# Reading a minibinder's interface with a phage structural protein

The target is a structural protein from an unclassified Queuovirinae phage, or possibly one domain of it. The site combines helices and neighboring loops, mixing hydrophobic side chains with acidic and other polar ones. A 65-residue minibinder lays two helices against it.

Target sequence: MTLIVEDGTGLEDANAYVDVAYVEAYATKHGLTFSGTPEEQEAAILVATEYQDTRWGNSLRGRPLRSVQALEFPRLYLNDRYGREIEGVPAGAKDACAEYAIIQRSNGTLYPTPPSDSPQQIKKKKTVVGPITTEKEFVGVVSQGSYLQHPRPDYNMRKYTRSSNGVVR

Starting binder: DSITILTIIYIKDVINLYDNFDNYTDNLPEDSPEYKRAKRNLKRRLKRAKRRFKRRLKIVIKLIK

A model of the two together, with the target as the first chain:
């Protein structure tokens, strides 16, 4: 109801790569359970979309199709392994979002328990004010530590990322 | 819960913005046009990230509360 799904045109206000129906179909195909009420499912999709863009966005090949678009996909200059241009939101990105949403519902978190405090957190706390400052103190020792590995959705996203020091096949 | 994860995502987004700025400006003089432009871009991106987080947070709160 409140999801604005990116349709491949570079929407300025999109907040999701997929809707609940897509995630349910993905779950059925892979023998998974997408739990929760419709509202909880939509929240998980919104969170999964934000997680996906934050985790992978700096590593994605090409650049956003439109400067004003809300999400990292669609992209310009993004090609598959055969050199064909990938348009819109590719199936791998949609499938990754669906699986991250399923993981969020089943585990309640896409991130590990926060590790030791980070000097960068202290240096930047002044830019986070009001209610966000309270949440920052709750998770305020979140470091630049490694992400939890989620093998299948991570594999799907790596298809669209730059390899270190060059092209990887 | 979804509120907690969304907050962690925002914090990591802010950290990434500062890290990208630091990496880009590592060899730039602070009074250079390139440094000053990067600093303006950082401020703009931080404001955008904060607005985006607040918007997403309102939606999530409405969905689960």
């Amino acid at each position: 109801m409140t999801l604005i799904v990116e349709d491949g045109t570079g929407l300025e206000d999109a907040n999701a790569y997929v809707d609940v129906a897509y995630v349910e179909a993905y779950a059925t195909k892979h023998g998974l359970t997408f739990s929760g009420t419709p509202e909880e499912q939509e929240a998980a999709i919104l969170v999964a979309t934000e997680y996906q863009d934050t985790r992978w966005g700096n590593s994605l090949r090409g650049r956003p199709l439109r400067s004003v678009q809300a999400l990292e996909f669609p992209r310009l200059y993004l090609n598959d392994r055969y050199g064909r241009e990938i348009e819109g939101v590719p199936a791998g990105a949609k499938d990754a979002c669906a699986e991250y949403a399923i993981i969020q519902r089943s585990n309640g978190t896409l991130y590990p328990t926060p590790p030791s405090d980070s000097p960068q957190q202290i240096k930047k706390k002044k830019t986070v004010v009001g209610p966000i400052t309270t949440e920052k103190e709750f998770v305020g020792v979140v470091s630049q530590g490694s992400y939890l590995q989620h093998p299948r959705p991570d594999y799907n996203m790596r298809k669209y990322t730059r390899s270190s020091n060059g092209v990887v096949r | 819960d979804s509120i907690t994860i969304l907050t962690i995502i925002y914090i990591k987004d802010v950290i990434n913005l500062y890290d990208n700025f630091d990496n880009y400006t590592d060899n730039l003089p602070e009074d250079s046009p390139e440094y000053k432009r990067a600093k303006r871009n950082l401020k703009r991106r931080l404001k955008r990230a904060k607005r985006r987080f607040k918007r997403r947070l309102k939606i999530v709160i409405k969905l689960i509360k």

All structures and effects on binding here come from a model's predictions, not from measurement. Each step makes one swap in the template, meaning the best design so far.

## 1. p.Leu63Asp

What happens when an acid replaces a leucine near the end of the binder's second helix? Predicted affinity decreases sharply, and the starting design remains the template.

Leu63 rests against the target's Glu39, Glu42 and Ala43, whereas the aspartate variant cannot be placed reliably. Glutamates have hydrocarbon stems that a leucine can lean on. Aspartate probably gives up that packing, and its charge may add repulsion.

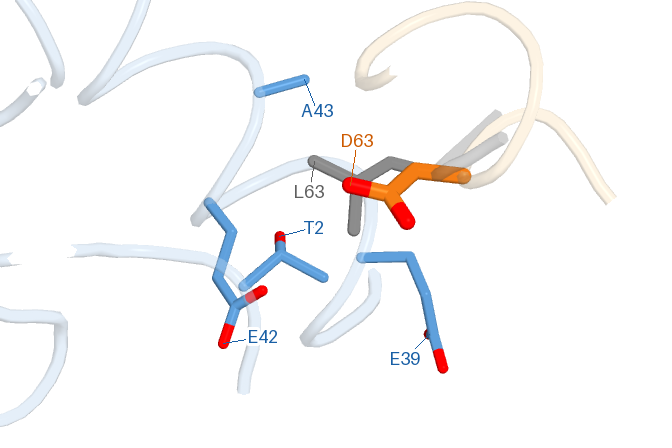
Here p.Leu63Asp is laid onto the template's pose, with the old side chain gray, the new one orange, and target Thr2, Glu39, Glu42 and Ala43 blue. These views use one predicted model apiece and draw its polar contacts as dashes; the description keeps to bonds found in a majority of the models.

## 2. p.Ile5Thr

How does a smaller, polar residue fare at position 5 of the first helix? The calculation strongly favors it, and Thr5 enters the template.

Ile5 lay against target Val47, Thr109 and Tyr111. Threonine nestles among Val47, Gln104, Leu110 and Tyr111 and hydrogen-bonds to Gln104 and Thr109. Its methyl and hydroxyl groups seem to suit this partly greasy, partly polar spot.

Elsewhere, binder Ile11 and Ile64 reach target Val139 and Glu40, respectively. Binder Lys12 loses its hydrogen bond to the target's Ser143 backbone, and binder Arg52 its salt bridge to Asp53.

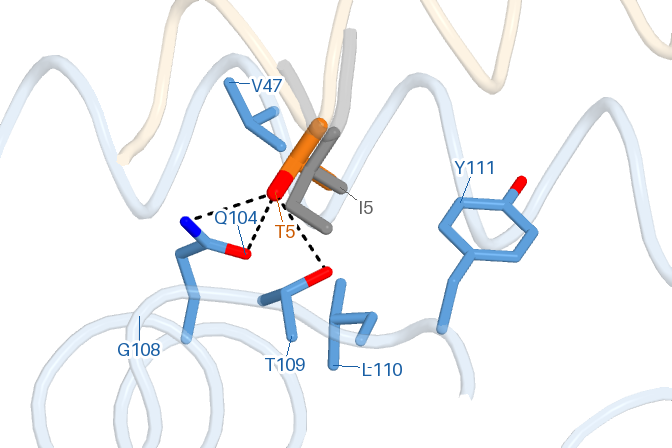
The swap p.Ile5Thr is shown among target Val47, Gln104, Gly108, Thr109, Leu110 and Tyr111.

## 3. p.Leu63Ser

What does a small, uncharged serine do at position 63? The modelled interaction gets much weaker, so leucine stays.

Leucine's packing against target Glu39, Glu42 and Ala43 gives way to an uncertain binding arrangement. Since serine is neutral, repulsion cannot explain both results here. The loss of hydrophobic surface is a likelier common cause.

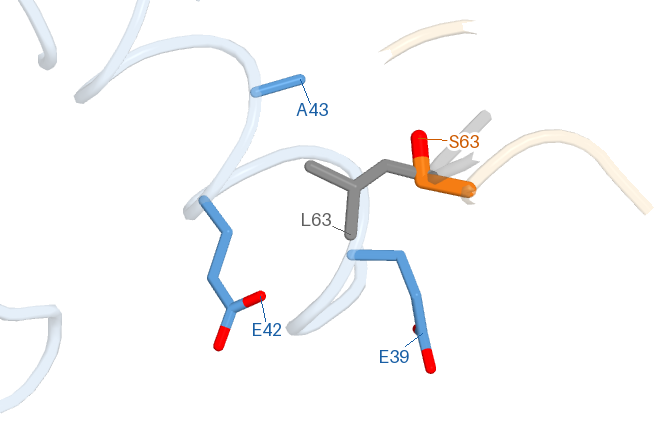
On the template's pose, p.Leu63Ser faces target Glu39, Glu42 and Ala43.

## 4. p.Leu6Phe

Does an aromatic ring suit position 6 of the first helix? It is disfavored by the calculation, and the template keeps Leu6.

Leucine contacts target Glu50, and phenylalanine adds Val47, while binder Thr5 gains a hydrogen bond to the target's Gly108 backbone. However, binder Lys12 loses a hydrogen bond to the backbone of target Val142, and binder Arg56 comes away from target Leu46. Fitting the ring may cost more elsewhere than it returns locally.

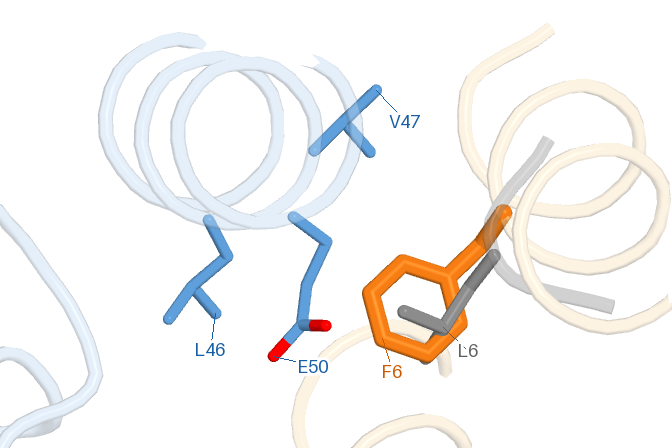
Target Leu46, Val47 and Glu50 are drawn around p.Leu6Phe.

## 5. p.Ile59Phe

And what of the same ring at position 59, on the second helix? By the model, this variant is less likely to bind, and it is set aside.

Ile59 touches target Met1 and Leu46. Phenylalanine keeps both and extends to Thr2 and Leu3. These contacts do not explain the decline, but they show that touching more of the target need not help.

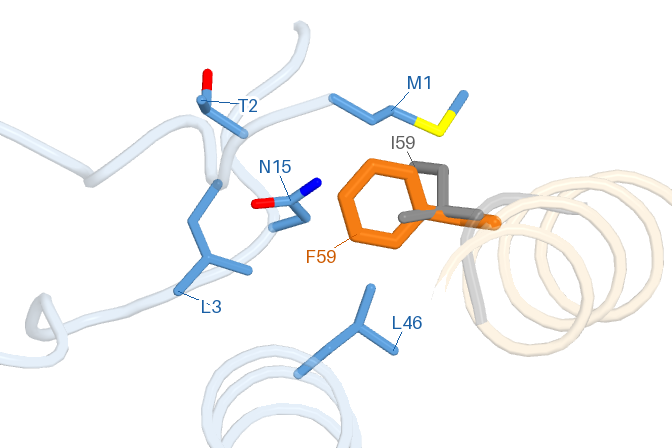
The swap p.Ile59Phe appears with target Met1, Thr2, Leu3, Asn15 and Leu46.

## 6. p.Leu63Lys

How is a positive charge received at position 63? Predicted affinity falls steeply, leaving the template unchanged.

Lysine might seem a natural partner for target Glu39 and Glu42, yet the model finds no dependable placement for this binder. Acidic, neutral polar and basic replacements all fare badly, which suggests that leucine's nonpolar fit against those glutamates and Ala43 is what counts.

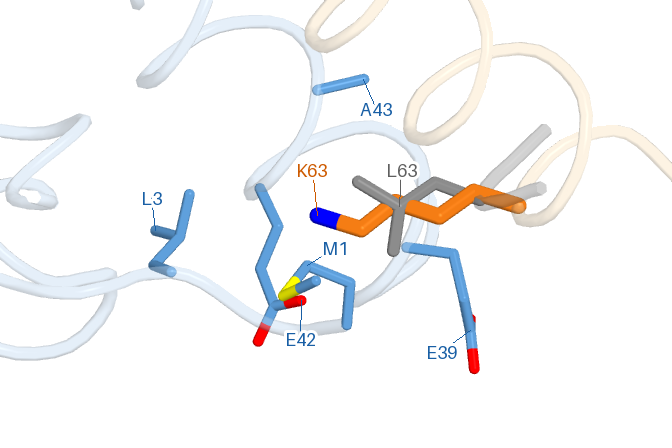
Overlaid on the template's pose, p.Leu63Lys is seen with target Met1, Leu3, Glu39, Glu42 and Ala43.

## 7. p.Asp1His

What follows when histidine becomes the binder's first residue? The calculation strongly disfavors it, and Asp1 is retained.

Asp1 sits just ahead of the first helix, its backbone hydrogen-bonded to that of target Gly108. With histidine, the complex is too uncertain to read. A backbone contact alone does not explain why the side chain matters.

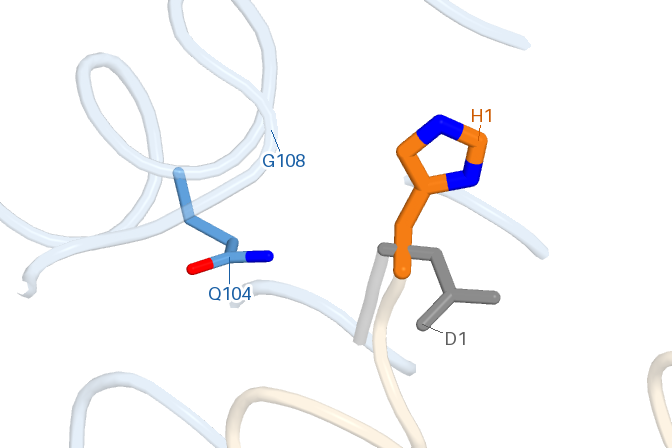
Target Gln104 and Gly108 accompany p.Asp1His, laid onto the template's pose.

## 8. p.Asp1Arg

Is a long, flexible arginine a match for that position? The design becomes far less likely to bind, by the model, and is not carried forward.

The link to target Gly108 can no longer be assessed, because the binder has no trustworthy position. Arginine changes both charge and size, so this step cannot separate the two.

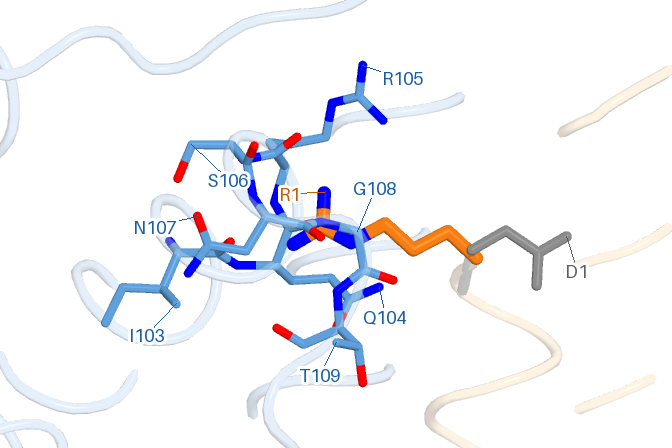
In the template's pose, p.Asp1Arg is drawn beside the target stretch from Ile103 to Thr109.

## 9. p.Asp1Leu

What about a hydrophobic residue there? The modelled interaction weakens greatly, and the template holds.

Where aspartate allowed the backbone bond to target Gly108, leucine yields no convincing complex. Histidine, arginine and leucine differ chemically, so the trouble may lie in their bulk, or in how they shape the start of the helix.

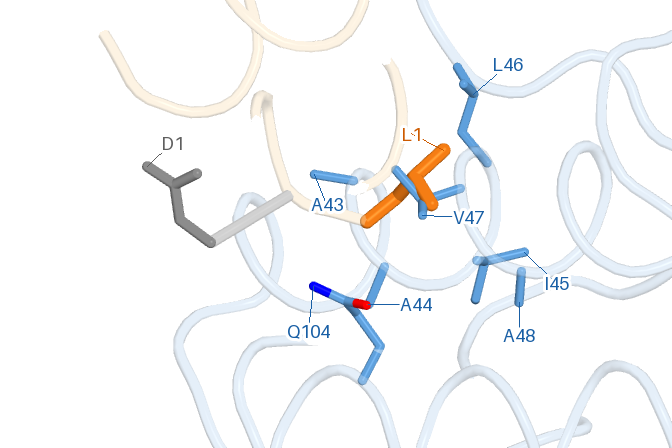
The swap p.Asp1Leu is superposed on the template's pose, with target Ala43 through Ala48 and Gln104.

## 10. p.Lys12Ala

What comes of trimming the first helix's Lys12 to alanine? Predicted affinity increases, and Ala12 joins Thr5 in the template.

Lysine lay along target Tyr111, Val142 and Tyr147 and hydrogen-bonded to the Val142 backbone. Alanine only grazes these residues, and binder Ile11 loses contact with target Val139. Lost contacts do not account for a gain. One possibility is that confining a flexible, charged chain among largely nonpolar neighbors costs more than its contacts repay.

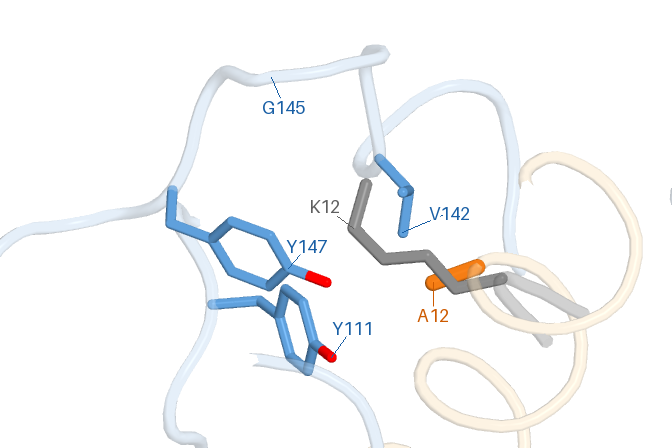
Target Tyr111, Val142, Gly145 and Tyr147 frame p.Lys12Ala.

## 11. p.Ser2Ile

How does a branched, hydrophobic side chain do at the start of the first helix? It is heavily disfavored by the calculation, so Ser2 remains.

Serine lightly brushes target Ala43, Ala44, Val47 and Gln104. Although that surface is mostly nonpolar, the isoleucine variant cannot be positioned with any assurance. Light contact does not necessarily mean there is room to fill.

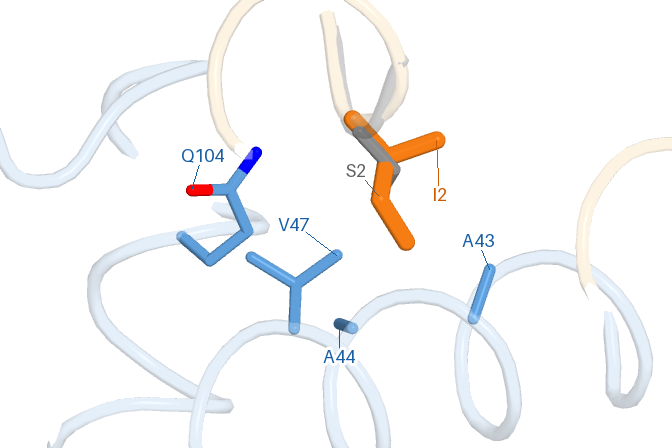
Laid onto the template's pose, p.Ser2Ile appears beside target Ala43, Ala44, Val47 and Gln104.

## 12. p.Ile9Thr

What does exchanging isoleucine for threonine do at position 9? Predicted affinity drops a long way, and the swap is discarded.

Ile9 reaches from the first helix into a cluster of target Val47, Glu50, Tyr51, Thr54 and Tyr111. With threonine, the binder adopts a different pose, in which this residue merely skims target Arg66. Ile9 therefore looks like a hydrophobic anchor. The same exchange is favored at position 5, plausibly because the hydroxyl finds partners there.

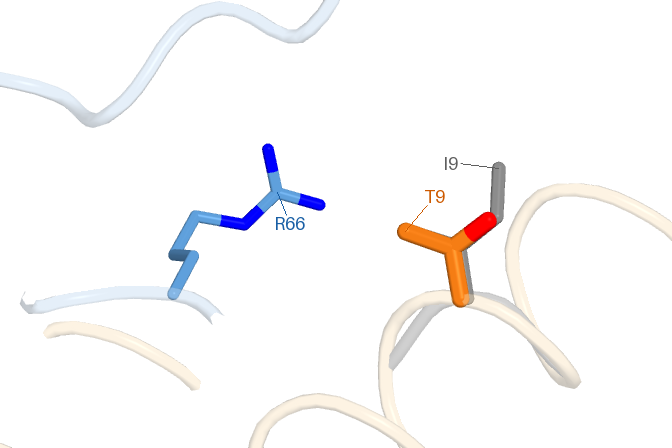
The swap p.Ile9Thr is shown with target Arg66, the old binder laid onto the new pose.

## 13. p.Asp1Ser

How does serine compare with aspartate at position 1? Predicted affinity is essentially unchanged, and the template keeps Asp1.

Serine preserves the backbone bond to target Gly108, and its backbone also hydrogen-bonds to target Gln104. Negative charge thus appears dispensable. Aspartate and serine are both small residues good at capping the start of a helix, which could set them apart from histidine, arginine and leucine.

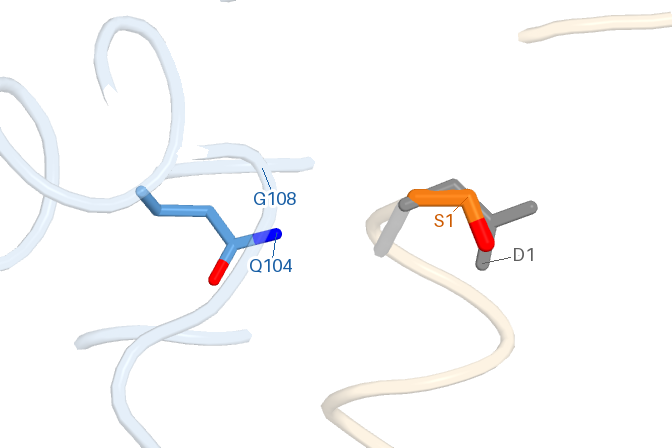
Target Gln104 and Gly108 are shown next to p.Asp1Ser.

## 14. p.Asp13Arg

What results from reversing the charge at position 13 of the first helix? The modelled interaction gets stronger, and Arg13 is carried into the template.

Aspartate scarcely reached target Thr54. Arginine hydrogen-bonds to it and forms a salt bridge with target Glu50. Greater reach and a complementary charge probably both help on this acidic stretch.

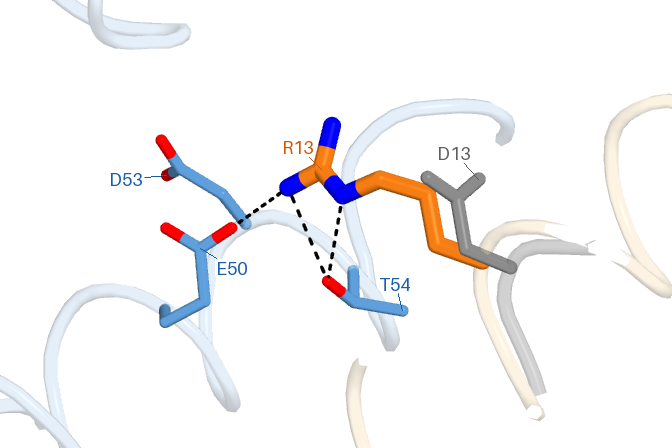
The swap p.Asp13Arg is drawn with target Glu50, Asp53 and Thr54.

## 15. p.Ser2Trp

Does position 2 suit tryptophan's broad ring system? The model makes this design much less likely to bind, and serine stays.

Tryptophan presses against target Ala43, Ala44, Val47 and Gln104, which serine only brushed, and reaches Arg105. The pose shifts, bringing binder Leu6 onto target Val47 and binder Ile64 onto target Ala43. Meanwhile, binder Thr5 loses its packing and hydrogen bond with target Gln104, along with its bond to the Gly108 backbone. Taken with the isoleucine result, this suggests that bulk here unseats the helix.

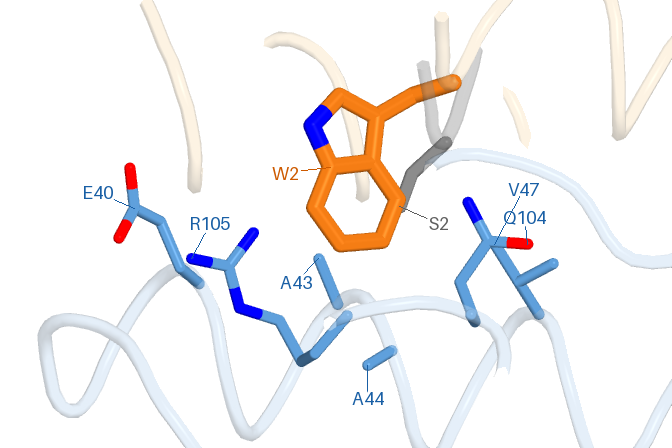
Target Glu40, Ala43, Ala44, Val47, Gln104 and Arg105 surround p.Ser2Trp.

## 16. p.Ile9Tyr

How does a larger, aromatic residue fare at position 9? The calculation disfavors it by a wide margin, so Ile9 is kept.

Isoleucine's seat among target Val47, Glu50, Tyr51, Thr54 and Tyr111 gives way to an unreliable arrangement. With both threonine and tyrosine disfavored, the pocket seems to select for shape as well as nonpolar character.

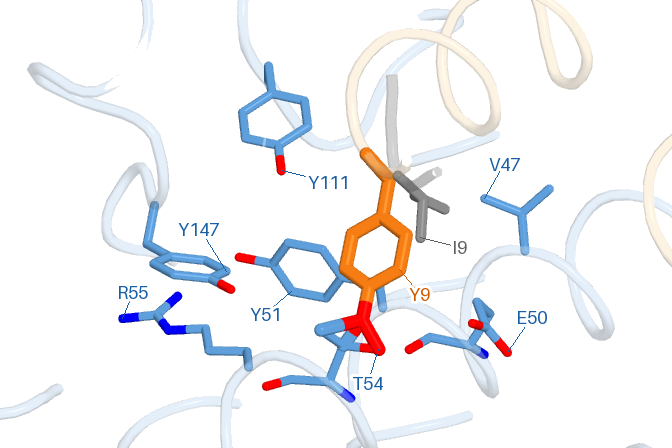
On the template's pose, p.Ile9Tyr is shown among target Val47, Glu50, Tyr51, Thr54, Arg55, Tyr111 and Tyr147.

## The resulting design

The best design of the series carries p.Ile5Thr/p.Lys12Ala/p.Asp13Arg. Its predicted affinity is far above that of the start, and its interface is modelled with confidence.

Final binder: DSITTLTIIYIARVINLYDNFDNYTDNLPEDSPEYKRAKRNLKRRLKRAKRRFKRRLKIVIKLIK

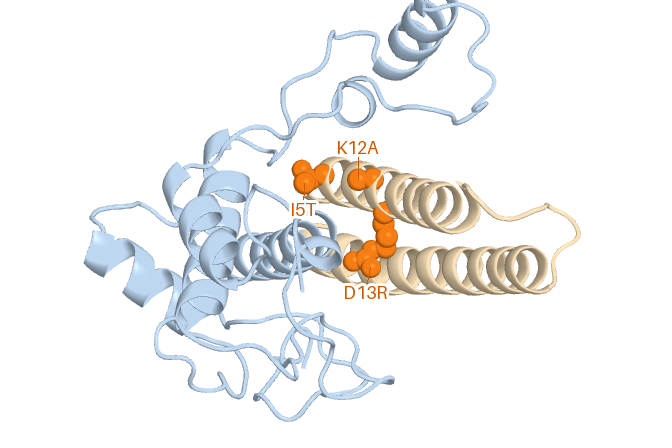
The whole final complex shows the target in pale blue and the binder in pale orange, with side chains that differ from the start as orange spheres.

## What this target wants from a binder

On the binder's first helix, the predictions favor isoleucine at position 9, against target Val47, Tyr51 and Tyr111, and threonine at position 5, where packing combines with hydrogen bonds to target Gln104, Gly108 and Thr109. They prefer alanine to lysine at position 12, and arginine to aspartate at position 13, within reach of target Glu50 and Thr54.

On the second helix, they favor a nonpolar leucine at position 63, despite its acidic neighbors. In the final model, binder Arg52 and Arg56 also form salt bridges with target Glu50, and binder Ile59 and Val60 cover target Leu46, though of these only position 59 is varied here.

The predictions argue against bulky residues at binder positions 1 and 2, phenylalanine at 6 or 59, polar or charged residues at 63, and either a smaller polar or a larger aromatic residue at 9. Overall, they favor side chains that match the local chemistry while leaving neighboring hydrogen bonds and the binder's pose largely intact.